Fitting a nanobody to LYR motif-containing protein 2

How does a protein grip a surface where oily and charged groups lie side by side? Nonpolar side chains benefit from leaving water, but a buried charge or polar group needs a partner to replace the water it loses. That is the problem on this largely helical site of LYR motif-containing protein 2, from Neoptera. Every structure and binding effect described here is a computed prediction, not a measurement.

The target: MSSKLPKSTLNFRQFLLRAEVLGLYKTFLRTAKEIPDESSRKEMIDWIRSEFKHNKHLSDETSIKMMIQYGQRSLKEVESSVSLIK

The starting nanobody: DVQLVESGGGVVQPGGSLRLSCVASGYTFPGSPSGWYRQAPGKEREKVAHIFTKIFISYADSAKGRFTISRDESKNTVYLQMNSLRPEDTAAYYCRALDLVTFKSYWGQGTLVTVSS

Co-folded model of the target and the binder:
């Protein structure tokens, strides 16, 4: 049984992609909170907030997917680095 | 030791262009947050542009549409292309980077940009 795409298919896809962006954002923040040095922690949190605030205006599906992919790679690097300094 | 070295500053006429370079030495940090800040006489240092990944790029309102930040990972270099320069762009320009291995941030020594007729 084939289903017809909903009339708001673009909005639904954007909703799913935005949920992934939000999840990525929250994971970045949680990881940054583990940085022991207060000054470094504040700087990393500020960078994270600035980047996600700027990129929240992306509406192109391809751009959002690329952002998620690059963000996930950067997150792995941040997680590894935080693990080494704890 | 990690060092950030800016170059490319100078004196230009209004409407002119300059390209600033910031070379990092002491390690390679692909994907590390980098950016440009500036400080005009008597003013606080302010963000001009940040680059975190190819798609995580942001600009101060005063820079949008005129300045472009980019990065060449093979040269461990961050650039700021500045077009349509105005006298209010006159400032010392500083490169900043956050090392994702140590989470220490680094600043360059600064390069002076003067825009005047």
């Amino acid at each position: 049984m084939s289903s017809k795409l909903p009339k708001s298919t673009l909005n639904f896809r954007q909703f799913l992609l935005r949920a992934e962006v939000l999840g990525l954002y929250k994971t970045f923040l949680r990881t940054a909170k583990e940085i022991p040095d207060e000054s470094s922690r504040k700087e990393m949190i500020d960078w994270i907030r600035s980047e996600f605030k700027h990129n929240k205006h992306l509406s192109d599906e391809t751009s959002i997917k690329m952002m998620i992919q690059y963000g996930q790679r950067s997150l792995k690097e941040v997680e590894s680095s935080v693990s080494l300094i704890k | 030791d990690v060092q950030l070295v800016e170059s490319g500053g100078g004196v230009v006429q209004p409407g002119g262009s300059l390209r600033l370079s910031c070379v990092a030495s002491g390690y390679t940090f692909p994907g590390s947050p980098s950016g440009w800040y500036r400080q005009a006489p008597g003013k606080e240092r302010e963000k001009v542009a940040h680059i975190f990944t190819k798609i995580f790029i942001s600009y101060a309102d005063s820079a949008k549409g005129r300045f472009t930040i980019s990065r060449d990972e093979s040269k461990n270099t961050v650039y700021l292309q500045m077009n349509s320069l105005r006298p209010e762009d006159t400032a010392a320009y500083y490169c900043r980077a956050l090392d994702l291995v140590t989470f220490k941030s680094y600043w360059g020594q600064g390069t002076l940009v003067t825009v005047s007729s």

Numbering is sequential along each chain, with no antibody scheme. All replacements are in the nanobody, whose binding loops are CDR1, CDR2 and CDR3. Each design is built on and compared with the best so far, called the template. The first template is the starting sequence, which has no reliably modelled position on the target.

1. What does P33F do in CDR1? It brings a predicted loss. A compact, rigid proline gives way to a large aromatic ring, but neither version docks convincingly, so no contact can explain the difference. The template stays.

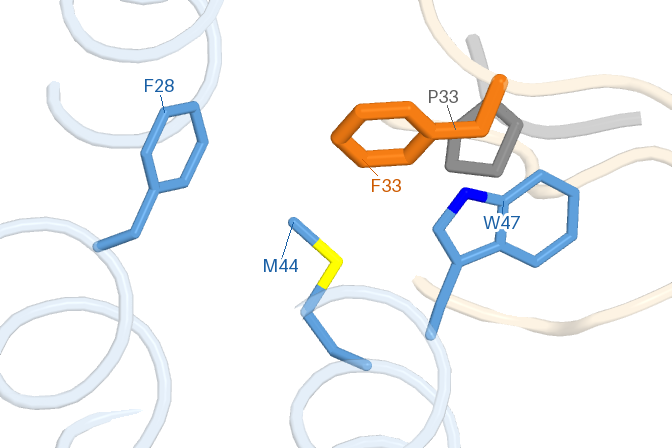
P33F near target F28, M44 and W47, with the old side chain in gray, the new one in orange and the target's residues in blue. Dashes in these pictures mark polar contacts in a single prediction; a bond that most other predictions lack is treated as absent in the text.

2. How does G31S/F56Y/L98V fare, with one replacement in each loop? The combination is computed to be unfavorable. It adds hydroxyls at 31 and 56 and shortens the side chain at 98. The placement remains uncertain, and the three effects cannot be separated.

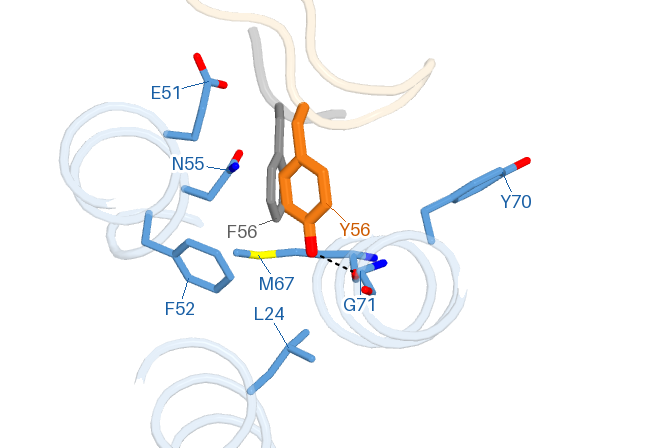
F56Y with target residues including E51, N55, M67 and Y70.

3. And G35Y, which puts a bulky ring at the end of CDR1 where there was no side chain? The modelled interaction gets weaker. With still no trustworthy arrangement to inspect, the cause is unknown, and the starting sequence remains the template.

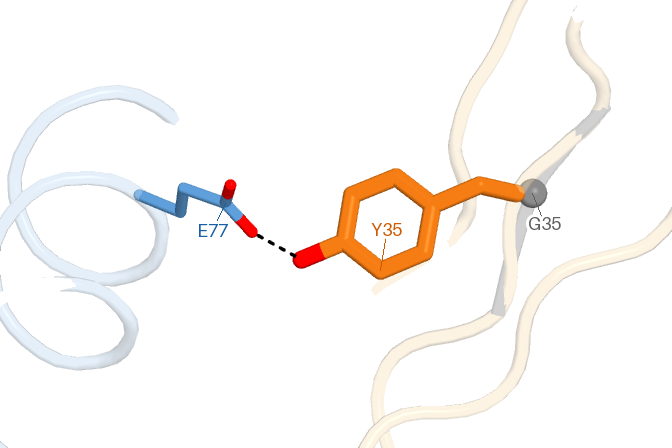
G35Y near target E77, with the two designs superimposed.

4. What comes of K54G/L98F/F103L, which removes a CDR2 charge and swaps two CDR3 side chains? The result is a large predicted gain, and the nanobody now takes a definite position. Its F98 lies against target S40, E43 and M44. Its L103 nestles among target I35, S81, V82 and I85, while its backbone hydrogen-bonds to target S40. G54 makes no consistent contact. Leucine plausibly suits that mostly aliphatic patch, though none of the three replacements can claim the gain alone. All enter the template.

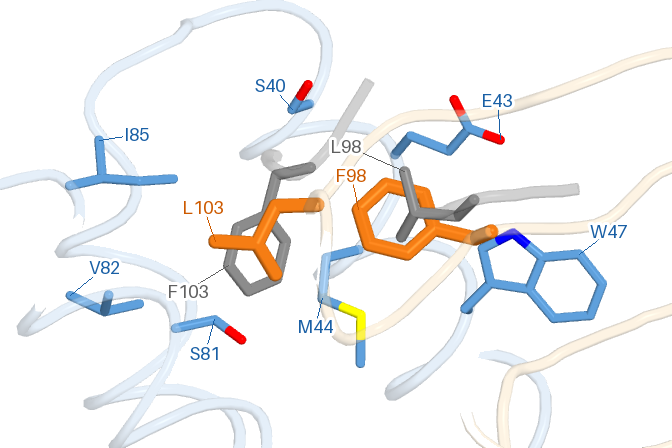
F103L and L98F with target S40, E43, M44, W47, S81, V82 and I85.

5. What does P33F do on this new template? It is predicted to destabilize the complex. Proline rests on target W47, and phenylalanine reaches target M44 and E51 as well. Nanobody H50 gains a hydrogen bond to target E51 and F52 meets target S74, while nanobody F56 loses E51. The broader contact does not account for a loss; perhaps the loop depends on proline's shape. P33 stays.

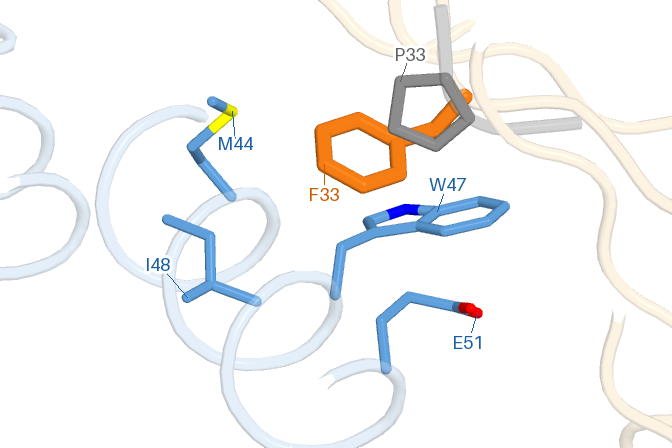
P33F with target M44, W47, I48 and E51.

6. What happens with S105P, at the far end of CDR3? The modelled interaction gets stronger. Serine's hydrogen bond to target E43 gives way to simple packing by proline, and nanobody R96 stops packing against the same glutamate. These contacts offer no obvious advantage, but proline restricts the backbone and may hold the loop in a useful shape. P105 joins the template.

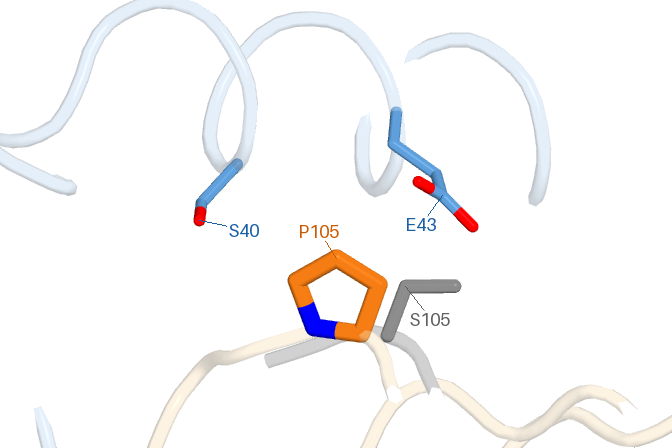
S105P beside target S40 and E43.

7. Where does S34M/F56Y/P105S lead? To a predicted loss. Position 34 only grazes target W47 as either residue. Y56 keeps phenylalanine's contacts with target E51, N55 and M67 and adds a hydrogen bond to the M67 backbone. S105 recovers its bond to target E43, and nanobody F98 reaches target W47. Giving up proline may outweigh these additions, as the previous design would suggest, but the other replacements could contribute. None is kept.

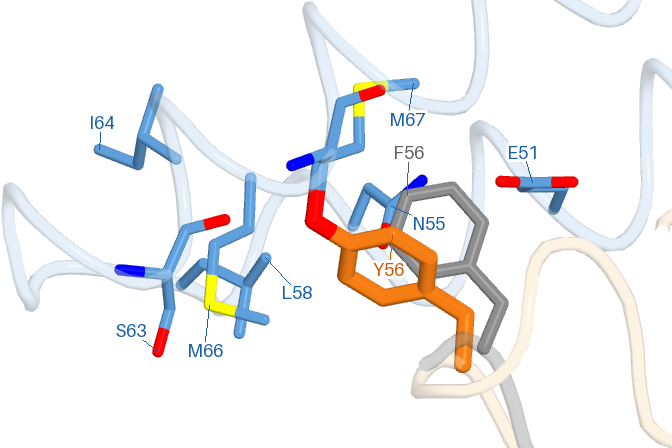
F56Y with target residues including E51, N55, L58 and M67.

8. How does the complex respond to P30S in CDR1? The replacement is computed to be unfavorable. Proline has no lasting contact, and serine just brushes target R73. Around it, the nanobody's G31 backbone bonds to target S74 and P33 reaches target M44, but F29 loses target E77 and I55 loses target M67. The proline may therefore serve by positioning its neighbors, and it is retained.

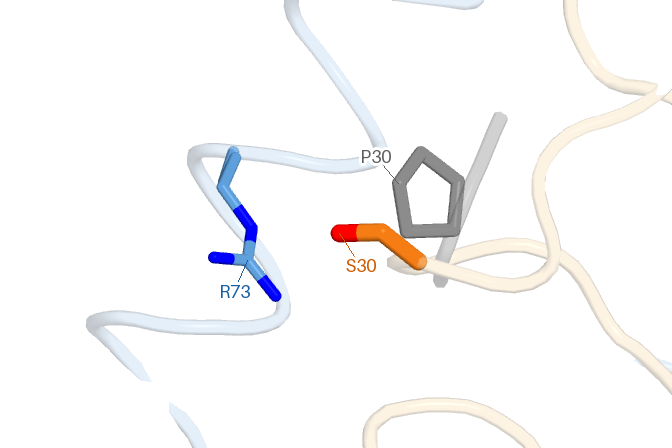
P30S near target R73.

9. What about F29Y/F56N, which makes a CDR1 and a CDR2 position more polar? The pair is predicted to stabilize the complex. Y29 keeps phenylalanine's contacts with target S74 and E77 but leaves R73. At 56, a ring lying on target E51, N55 and M67 becomes an amide that hydrogen-bonds to target E51 and the S50 backbone and packs against E51 and H54. Nanobody L100 and P105 lose their packing on target E77 and E43, respectively. Asparagine seems well matched to this polar stretch, although its share is not isolated. Both replacements go into the template.

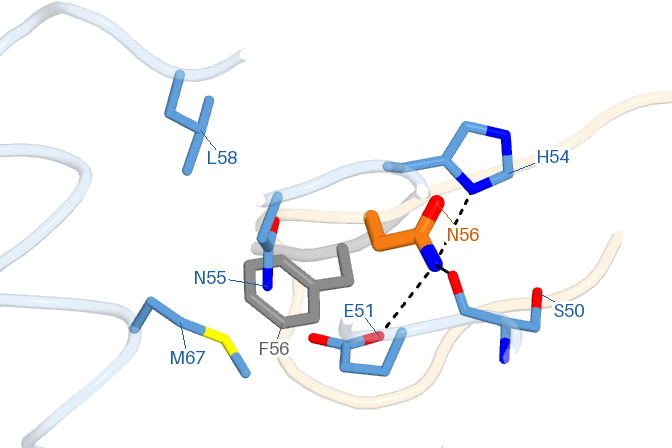
F56N with target S50, E51, H54, N55, L58 and M67.

10. What follows from F52E/N56F/F98H, spanning CDR2 and CDR3? The modelled interaction gets much weaker, and the nanobody no longer docks reliably. In the template, F52 touches target F28, M44, W47, E51 and S74, so glutamate would bring a charge into largely nonpolar surroundings and near another acid. Phenylalanine at 56 cannot make asparagine's side-chain hydrogen bonds, and histidine at 98 offers target M44 a more polar ring. Any of these could contribute, and the template stands.

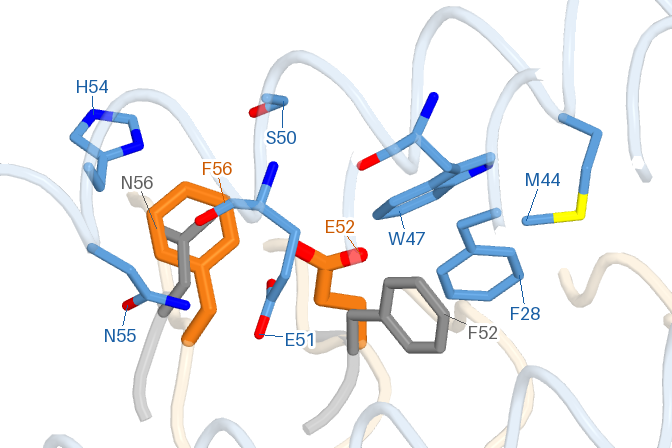
N56F and F52E with target residues including F28, M44, W47 and E51, with the two designs superimposed.

11. How does CDR1 take Y29N/P33I? A large loss is predicted, with no dependable placement. Asparagine lacks the broad ring that rested on target S74 and E77, and isoleucine lacks the backbone constraint of the proline on target W47. The result fits the earlier preference for P33 without proving that this position is responsible. Both are dropped.

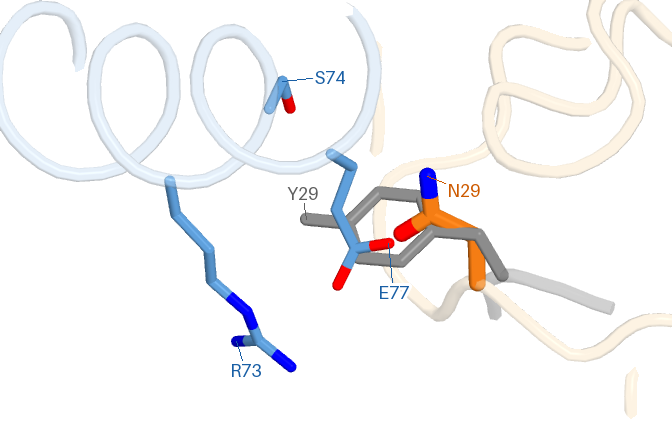
Y29N near target R73, S74 and E77.

12. What is the effect of L103Y alone in CDR3? It is computed to be strongly unfavorable, and the docking becomes uncertain. Leucine sat among target I35, S81, V82 and I85, with its backbone bonded to S40. Tyrosine is longer, flat and polar at the tip, and probably fits this patch poorly. The early designs with phenylalanine here also lacked a clear placement, which is consistent with a preference for leucine over aromatic rings. L103 stays.

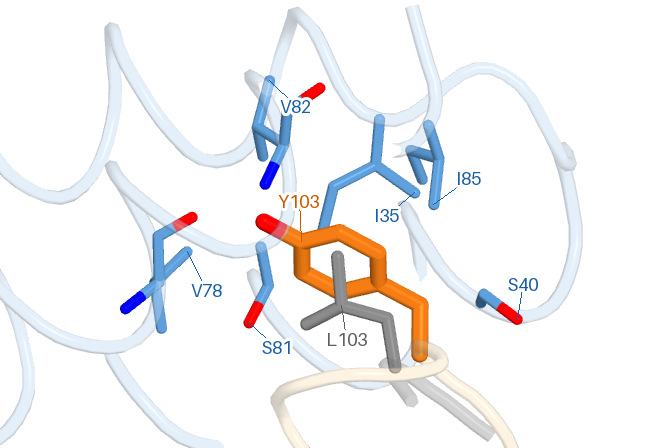
L103Y with target I35, S40, V78, S81, V82 and I85, with the two designs superimposed.

13. What does F52M/F98Y do, exchanging two phenylalanines for their chemical relatives? It is predicted to destabilize the complex greatly, leaving no convincing arrangement. Methionine remains nonpolar but has no flat face to offer target F28 and W47. Tyrosine keeps the ring that lay on target S40, E43 and M44, but adds a hydroxyl needing room and a partner. At least one of these differences appears costly, and neither is adopted.

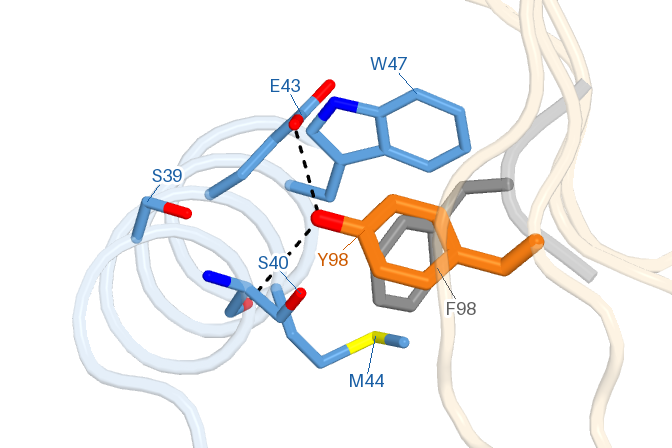
F98Y with target S39, S40, E43, M44 and W47.

14. How does Y29L/S34I/I55T turn out, across CDR1 and CDR2? The modelled interaction weakens sharply. L29 holds no stable contact where tyrosine met target S74 and E77, and position 34 still only skims target W47. I55 lay on target M66, M67 and Y70, whereas the smaller, more polar threonine keeps only Y70. Nanobody L100 regains target E77, but F52 loses target S74. Reduced packing at 29 and 55 is a likely explanation, and the template is unchanged.

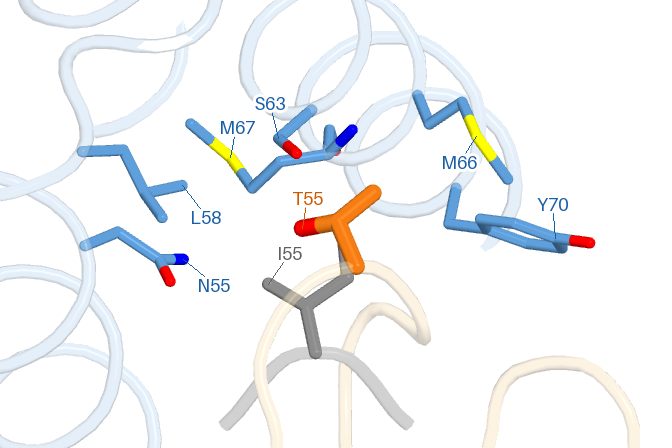
I55T with target residues including M66, M67 and Y70.

15. What about the neighboring CDR2 replacements I55G/N56F? They give a large predicted loss. Glycine gives up all of isoleucine's contacts with target M66, M67 and Y70. F56 lies against target N55 and L58, without asparagine's bonds to S50 and E51. Nanobody P105 regains target E43, but Y29 and F52 both lose target S74, and F52 also loses M44. The disturbance seems to spread beyond the two positions, and the pair is set aside.

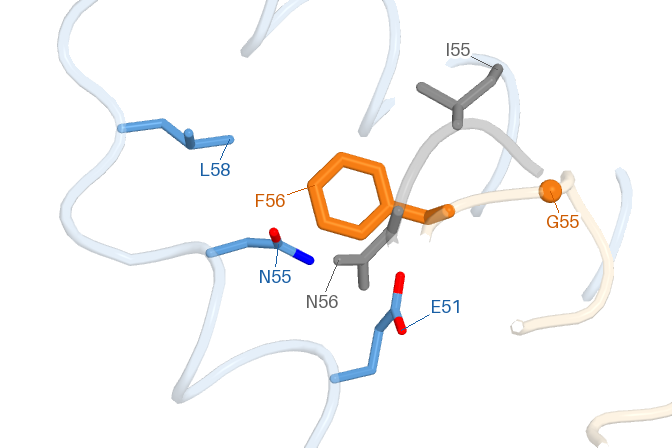
N56F and I55G near target E51, N55 and L58, with the two designs superimposed.

16. And T53D/K104R, in CDR2 and CDR3? This pair is computed to be unfavorable. Threonine hydrogen-bonds to target E51 and packs on E51 and Y70, while aspartate keeps only Y70. Position 104 makes only glancing contact with target S40 either way. Nanobody I55, N56 and S58 pick up target S63, M67 and H54, respectively, but Y29 and F52 lose target S74. Trading a hydrogen-bond donor for a negative charge beside a glutamate is the likelier cause, though it is not tested alone. The template stays.

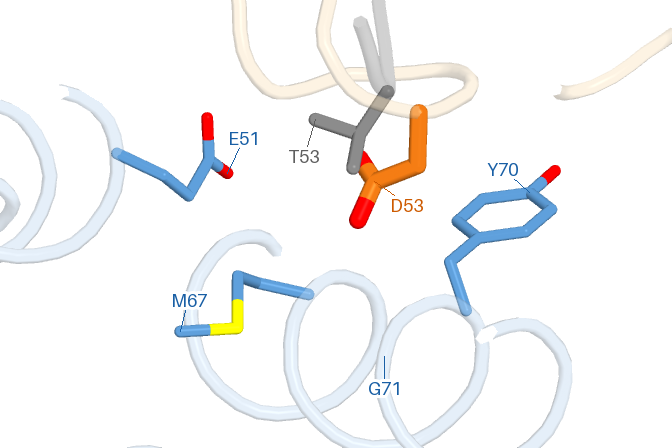
T53D with target E51, M67, Y70 and G71.

The best design overall is the ninth, which carries F29Y/K54G/F56N/L98F/F103L/S105P. It has a confidently modelled interface and a large predicted gain over the start.

Its sequence: DVQLVESGGGVVQPGGSLRLSCVASGYTYPGSPSGWYRQAPGKEREKVAHIFTGINISYADSAKGRFTISRDESKNTVYLQMNSLRPEDTAAYYCRAFDLVTLKPYWGQGTLVTVSS

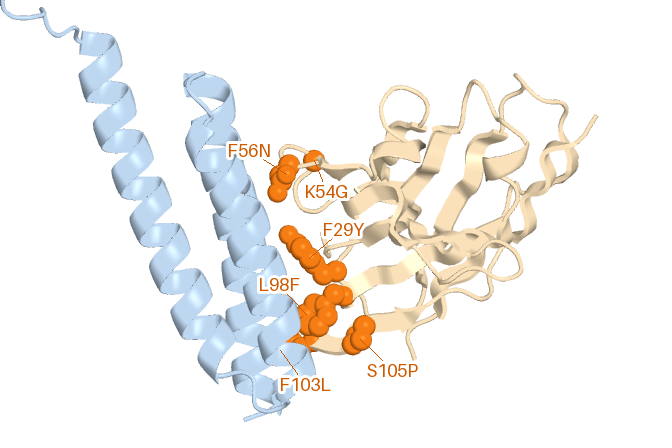
The whole final complex, with the target in pale blue, the nanobody in pale orange and the side chains that differ from the start as orange spheres.

So what does this target want? The predictions favor well-fitted nonpolar side chains: nanobody F52 against target F28, M44 and W47, F98 on target M44 and its neighbors, I55 on target M66, M67 and Y70, and L103 among target I35, V82 and I85. They favor a ring at 29 over target S74 and E77, and neutral hydrogen-bonding groups, T53 and N56, at target E51. The model also has nanobody H50 on target W47, backbone bonds from L100 and V101 to target S81, and salt bridges from nanobody R96 to target E43 and framework E73 to target R73, though none of these positions is varied.

Single replacements give the clearest support to leucine at 103 and to prolines at 30, 33 and 105; the other preferences rest on combined changes. The predictions argue against tyrosine at 103 and, less directly, against acids near target E51, smaller side chains at 29 and 55, and even close substitutes for the phenylalanine pair at 52 and 98. They also discourage giving up a loop proline merely to add a contact.